Researcher: The target is PatD, a heterocyst frequency control protein from Cyanobacteriota, with this sequence: MLPLSYRERYQVFLETLKQLQEHLHTDFNPKQLKAIFSQLQAQFQEEIMSLTGEELTGETRSRWQSSQTEVHRMMRLLQNDMMFLQTSRSSQTSQQRLTTVRDRVGKLIDFADAFTKE

The starting binder is this nanobody: QVQLQESGGGLVQAGGSLRLSCAKSGRTSSVFIMGWFRQAPGKEREFVAAIQETLGTTNYADSVKGRFTILRDKGMNTAYLQMNSLEPEDTAVYYCAADRRIKFSESNVRFWGQGTQVTVSS

Backbone model:
Amino acid sequence: MLPLSYRERYQVFLETLKQLQEHLHTDFNPKQLKAIFSQLQAQFQEEIMSLTGEELTGETRSRWQSSQTEVHRMMRLLQNDMMFLQTSRSSQTSQQRLTTVRDRVGKLIDFADAFTKE
Amino acid sequence: QVQLQESGGGLVQAGGSLRLSCAKSGRTSSVFIMGWFRQAPGKEREFVAAIQETLGTTNYADSVKGRFTILRDKGMNTAYLQMNSLEPEDTAVYYCAADRRIKFSESNVRFWGQGTQVTVSS
Repeated sequence: MLPLSYRERYQVFLETLKQLQEHLHTDFNPKQLKAIFSQLQAQFQEEIMSLTGEELTGETRSRWQSSQTEVHRMMRLLQNDMMFLQTSRSSQTSQQRLTTVRDRVGKLIDFADAFTKE
Repeated sequence: QVQLQESGGGLVQAGGSLRLSCAKSGRTSSVFIMGWFRQAPGKEREFVAAIQETLGTTNYADSVKGRFTILRDKGMNTAYLQMNSLEPEDTAVYYCAADRRIKFSESNVRFWGQGTQVTVSS
């Protein structure tokens, strides 16, 4: 079971992920998506990347470390996905990238949601 | 650390207007929502209004909709609460609030101001 402070930090991250997901499923302009993603990156750096795991022991620490590594990787991939989405010129290419972005955000939500629960 | 400093409270007659200000200082780049709560004597502190820093989205308690407006300055270091058509029931200590989340929960507000008194007389 993660400490309350860890769960609260993942809650911050989760809330913005859900906001991003909502705007990815509505016909909002790319400027809003860019702003929400910039907020997500700032919160990831401030709230999640600062976690050290020093308070965790045993299986909890191992599971957390593995998941944290994967979350970091997925955030880097999402950054690339978002960049390509904003530079796409065709509607078909834009839809393919949007599908990739939605999937990535959904997976990140699954990770963050698991860490906000007991 | 984030510090919040309220100003603009005072005594006003019913039907009048006041504008509260809340300046934030310190590590303000980690603040993503600002807003106001209030506490009348003998009552629990209640949500009044909030504004998200990134998109400027606003939320209001039902009791103040149409009368109060939350605003932010262009630099995003100050939030304002414009209170119009004030009623004696609006008498309370008004607290500025800020958080690193995009929604307030009264139990999870990260930063509070010291409060400013608003008194509405008949």

With residues numbered sequentially along each chain, without an antibody scheme, how does it sit?

Modeller: The structures and binding effects here are all computed, and none is measured. All three CDR loops meet a helical surface of PatD. In CDR1, R27 forms a salt bridge with target E46, and F32 rests against target Q39 and Q43. In CDR2, Q52 and T54 hydrogen-bond to target Q19 and Q39 respectively, while L55 lies against target Q32 and I36. In CDR3, R100 and R101 pair with target E47 and E15 respectively, and I102 touches target E15 and Q19.

Researcher: The first trial is S29→L, in CDR1. What happens?

Modeller: The modelled interaction gets weaker. The serine has no consistent contact with PatD, and with leucine the binder cannot be placed reliably, so the contacts offer no explanation. The starting sequence remains the working design.

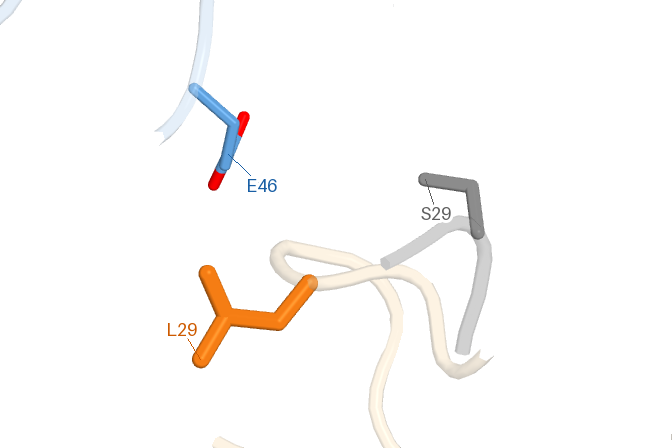
S29→L near target E46, with the variant overlaid on the earlier pose, the old side chain in gray, the new in orange and target residues in blue. Dashes in these pictures mark polar contacts in a single prediction; the text follows the consensus of the predictions, so the two can differ.

Researcher: What about S29→L/R100→L/I102→R, spanning CDR1 and CDR3?

Modeller: Together they make the modelled interaction stronger, and the binder shifts position. L29 lies against target E8 and R9, and its backbone hydrogen-bonds to target E47. Position 100 gives up target Q43 and E47 to settle on E8, Q11 and V12, while R102 forms a salt bridge with target E22. Binder F32 also moves over to target E15 and Q19.

Leucine beside a valine and arginine beside a glutamate are plausible matches, but no single swap can take the credit. All three enter the working design, including the one that sets it back when made alone.

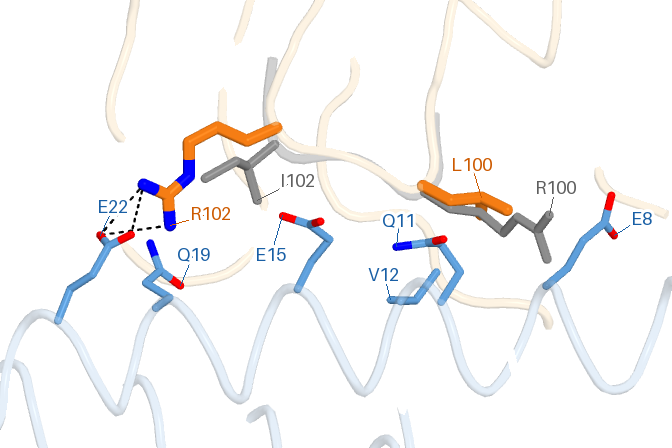
R100→L/I102→R among target E8, Q11, V12, E15, Q19 and E22, with the old binder overlaid on the new pose.

Researcher: How does R101→Y fare in CDR3?

Modeller: It weakens the modelled interaction. In this pose the arginine lies against target Q11 and E15. Tyrosine adds a hydrogen bond to Q11 but loses E15, and that bond probably cannot make up for removing a positive charge beside a glutamate. R101 stays.

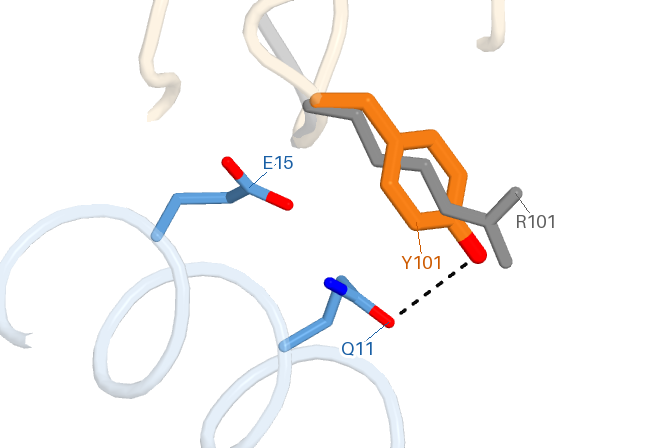
R101→Y beside target Q11 and E15.

Researcher: And F32→Y, in CDR1?

Modeller: The modelled interaction gets much weaker. Phenylalanine rests on target E15 and Q19, whereas the tyrosine variant has no dependable pose. The only addition is a hydroxyl, so there may be little spare room here, though that is an inference. The swap is dropped.

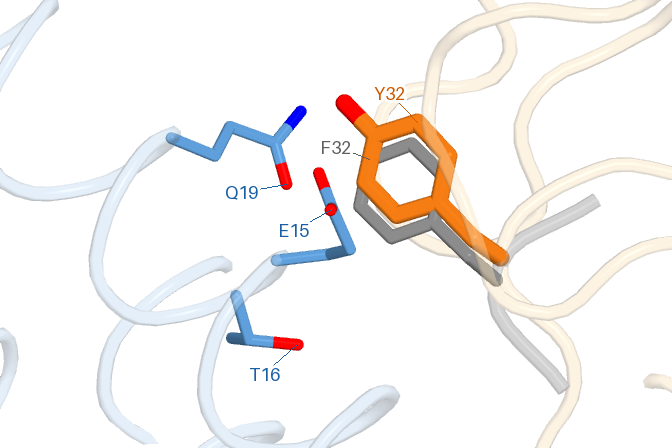
F32→Y near target E15, T16 and Q19.

Researcher: Next is S30→T/V31→G/L100→R, two swaps in CDR1 and a reversion in CDR3.

Modeller: That leaves the modelled interaction far weaker, with no reliable placement. Beforehand, S30 hydrogen-bonds to target E47, V31 grazes target V12, and L100 covers target E8, Q11 and V12. Glycine could loosen the loop, and arginine could suit the valine poorly, but the effects cannot be separated. None is kept.

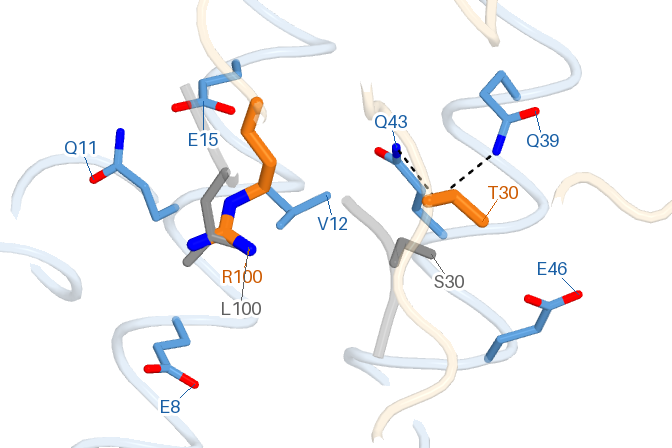
L100→R and S30→T with target E8, Q11, V12, E15, Q39, Q43 and E46.

Researcher: What does T54→H do in CDR2?

Modeller: The modelled interaction weakens. Threonine hydrogen-bonds to target Q19 and touches I36 and Q39, while histidine reaches only Q39, though it makes a hydrogen bond there. Binder L55 picks up target A35 and Q39, but L29, S30 and F32 each lose a contact. The larger ring seems to unsettle the fit as far away as CDR1, and T54 stays.

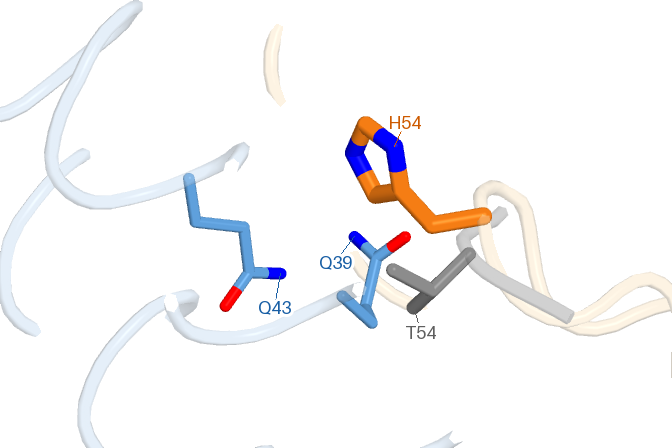
T54→H near target Q39 and Q43, with the old binder overlaid on the new pose.

Researcher: What comes of F32→L, in CDR1?

Modeller: A much stronger modelled interaction. Where the ring meets target E15 and Q19, leucine meets V12 and E15. Binder L29 leaves target R9 and gains A42 and E46, and R102 adds a salt bridge to target E15. These gains come despite the loss of hydrogen bonds from the S30 backbone and from Q52.

A smaller, branched hydrophobic side chain probably lets the loops seat better on the helices, which also fits the result with tyrosine. L32 joins the working design.

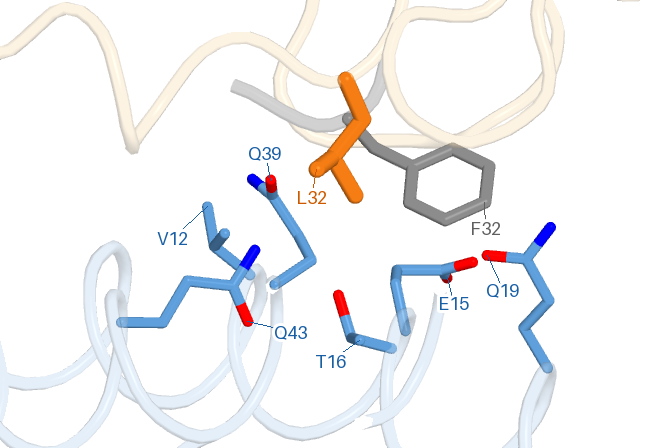
F32→L among target V12, E15, T16, Q19, Q39 and Q43.

Researcher: And S30→L, in the same loop?

Modeller: The modelled interaction gets stronger. By this stage the serine only brushes target V12 and E47, whereas leucine sits against both and reaches R9 as well. Arginine and glutamate have carbon stems beneath their charged tips, so together with the valine they can offer a nonpolar surface. Covering it is the likely benefit, and L30 is carried forward.

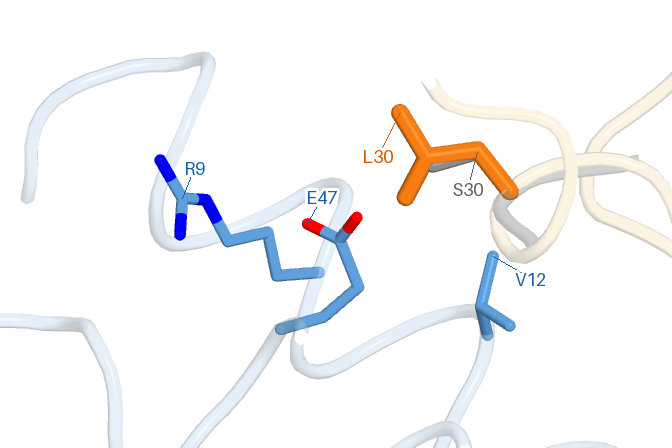
S30→L beside target R9, V12 and E47.

Researcher: How about T54→V, in CDR2?

Modeller: The modelled interaction is about the same. Threonine now rests on target A35 and I36, and valine, which has nearly the same shape, keeps both and adds Q39. Binder L30 and L100 lose touch with target V12, while L100 gains Q11. The hydroxyl appears dispensable in this pose, but with no clear gain the working design keeps T54.

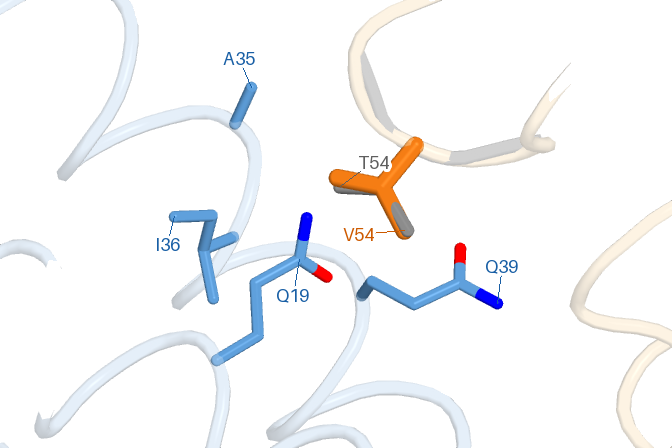
T54→V near target Q19, A35, I36 and Q39.

Researcher: What is the effect of R27→Q, in CDR1?

Modeller: There is little change in the modelled interaction. Arginine forms a salt bridge with target E47 but also sits near the positive target R9. Glutamine removes both charge effects and hydrogen-bonds to E47, so the loss and the relief may roughly cancel. R27 remains.

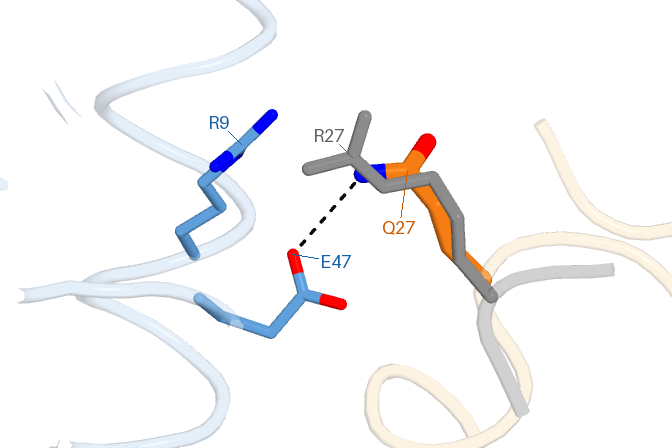
R27→Q beside target R9 and E47.

Researcher: And T54→Y, back in CDR2?

Modeller: With tyrosine the modelled interaction is weaker. The contacts with target A35 and I36 disappear, leaving only Q39, much as with histidine. Rings seem to fit this small hydrophobic patch less well than threonine or valine does, and the swap is set aside.

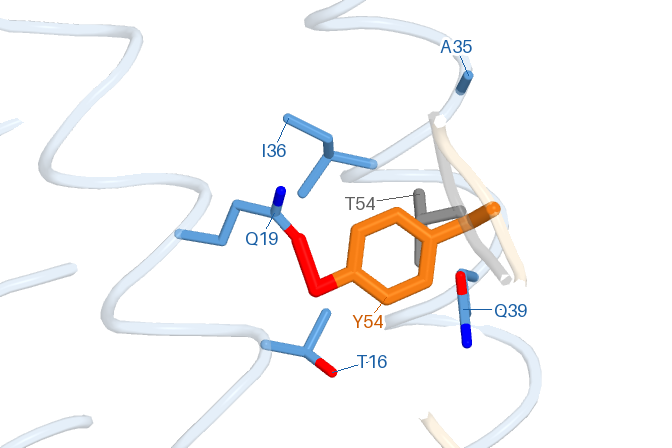
T54→Y among target T16, Q19, A35, I36 and Q39.

Researcher: What does L100→K give, in CDR3?

Modeller: A weaker modelled interaction. Leucine lies against target E8 and V12. Lysine keeps V12 and forms a salt bridge with E8, but neighbouring binder R101 no longer lies closely against target E15. An exposed salt bridge competes with water and may be worth less here than leucine's nonpolar fit. L100 is retained.

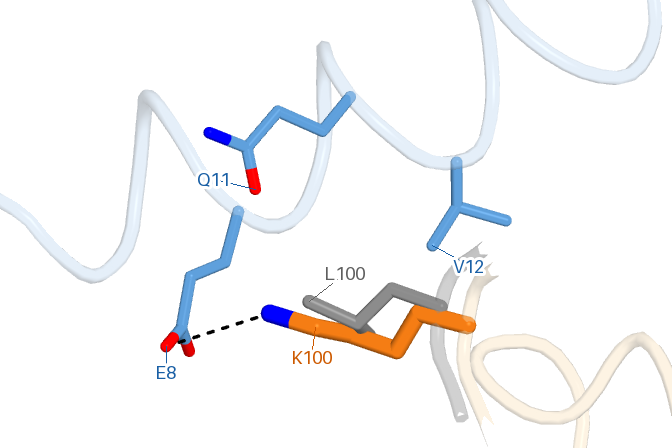
L100→K beside target E8, Q11 and V12.

Researcher: Now R27→Y/R102→K/R110→T, one swap in CDR1 and two in CDR3.

Modeller: The modelled interaction becomes much weaker, and the binder's placement is uncertain. In the working design, R27 pairs with target E47, R102 with target E15 and E22, and R110 with target E8. The swaps remove two positive charges and shorten the side chain carrying a third, which plausibly matters on so acidic a surface. Which change costs most is unknown, and all three arginines stay.

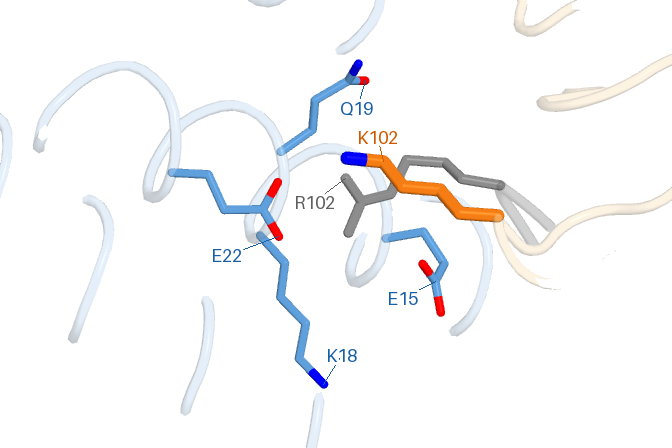
R102→K near target E15, K18, Q19 and E22, with the variant overlaid on the earlier pose.

Researcher: What about L30→Y/L32→Q/L55→F, across CDR1 and CDR2?

Modeller: The modelled interaction weakens sharply, and no trustworthy pose emerges. Binder L30 and L32 both normally touch target V12, while L55 lies against target H23, Q32 and I36. Two of these leucines become bulky rings and one becomes polar, so crowding or lost hydrophobic contact could be responsible. No one swap can be blamed, and the leucines are kept.

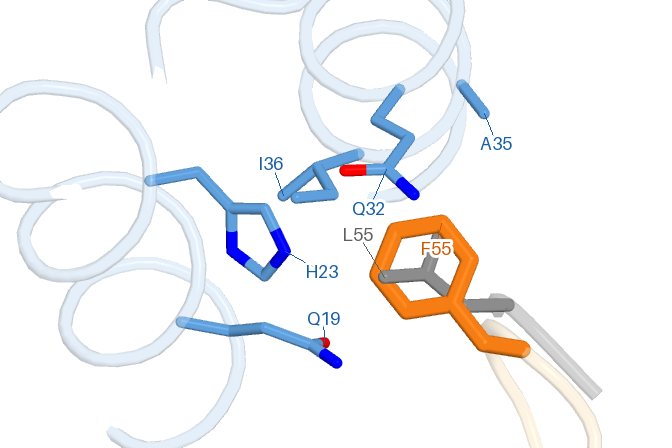
L55→F among target Q19, H23, Q32, A35 and I36.

Researcher: How does R27→K compare, in CDR1?

Modeller: It leaves the modelled interaction essentially unchanged. Lysine reproduces both the salt bridge with target E47 and the uneasy closeness to target R9. Taken with the glutamine result, this suggests a position tolerant of long polar side chains. The working design keeps its arginine.

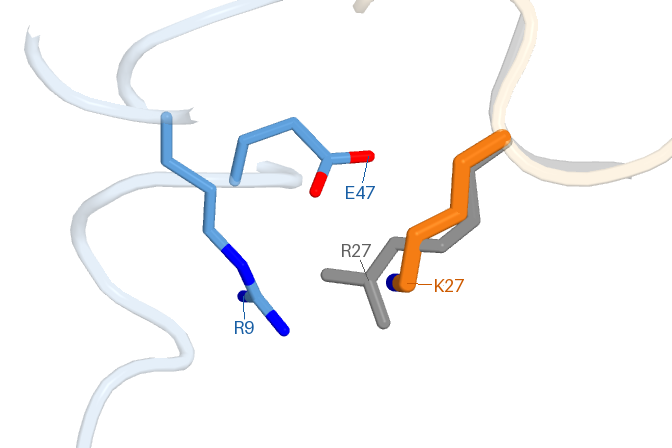
R27→K beside target R9 and E47.

Researcher: And L29→F, also in CDR1?

Modeller: The modelled interaction gets weaker. Leucine rests on target A42, Q43 and E46. Phenylalanine keeps A42 and E46 but trades Q43 for E47, and binder L55 loses target H23. The ring may nudge the whole binder enough to loosen CDR2, so L29 stays.

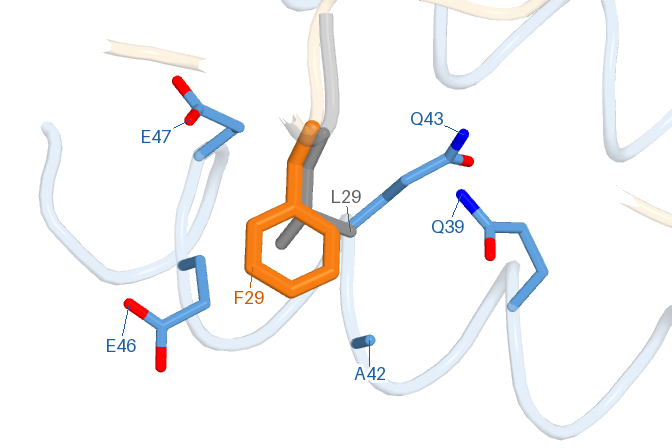
L29→F among target Q39, A42, Q43, E46 and E47.

Researcher: Which design comes out best overall?

Modeller: The one carrying S29→L/S30→L/F32→L/R100→L/I102→R. Its modelled interaction is much stronger than that of the starting design, and its interface is predicted with confidence. Its sequence is: QVQLQESGGGLVQAGGSLRLSCAKSGRTLLVLIMGWFRQAPGKEREFVAAIQETLGTTNYADSVKGRFTILRDKGMNTAYLQMNSLEPEDTAVYYCAADLRRKFSESNVRFWGQGTQVTVSS

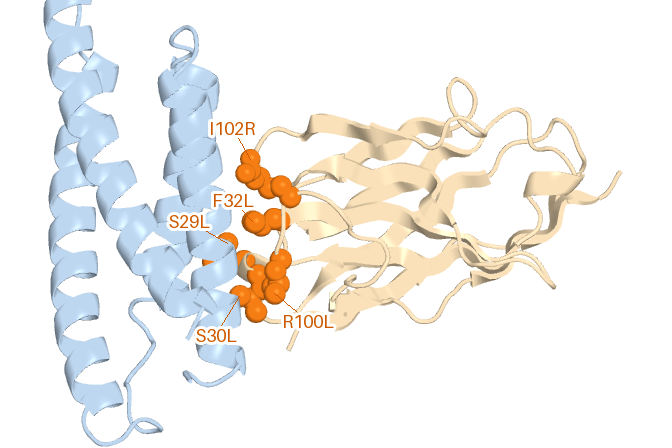
The final complex, with PatD in pale blue, the binder in pale orange and the side chains that differ from the start as orange spheres.

Researcher: So what does PatD want from a binder?

Modeller: The predictions favor leucines on its nonpolar patches and positive charges at the nearby glutamates. Binder L30, L32 and L100 gather around target V12, and L29 covers target A42, Q43 and E46. In CDR2, a small branched residue at 54, threonine or valine, suits target A35 and I36, with L55 alongside.

In CDR3, the favored design has R101 at target E15, R102 bridging E15 and E22, and R110 at E8, although the last two are only ever changed along with other positions. Binder position 27 accepts arginine, lysine or glutamine about equally.

The predictions argue against aromatic rings at binder positions 29, 32, 54 and 101, against lysine in place of L100, and against changing several of the contacting leucines or arginines at once. An added hydrogen bond or salt bridge is not expected to help when it comes at the expense of the surrounding fit.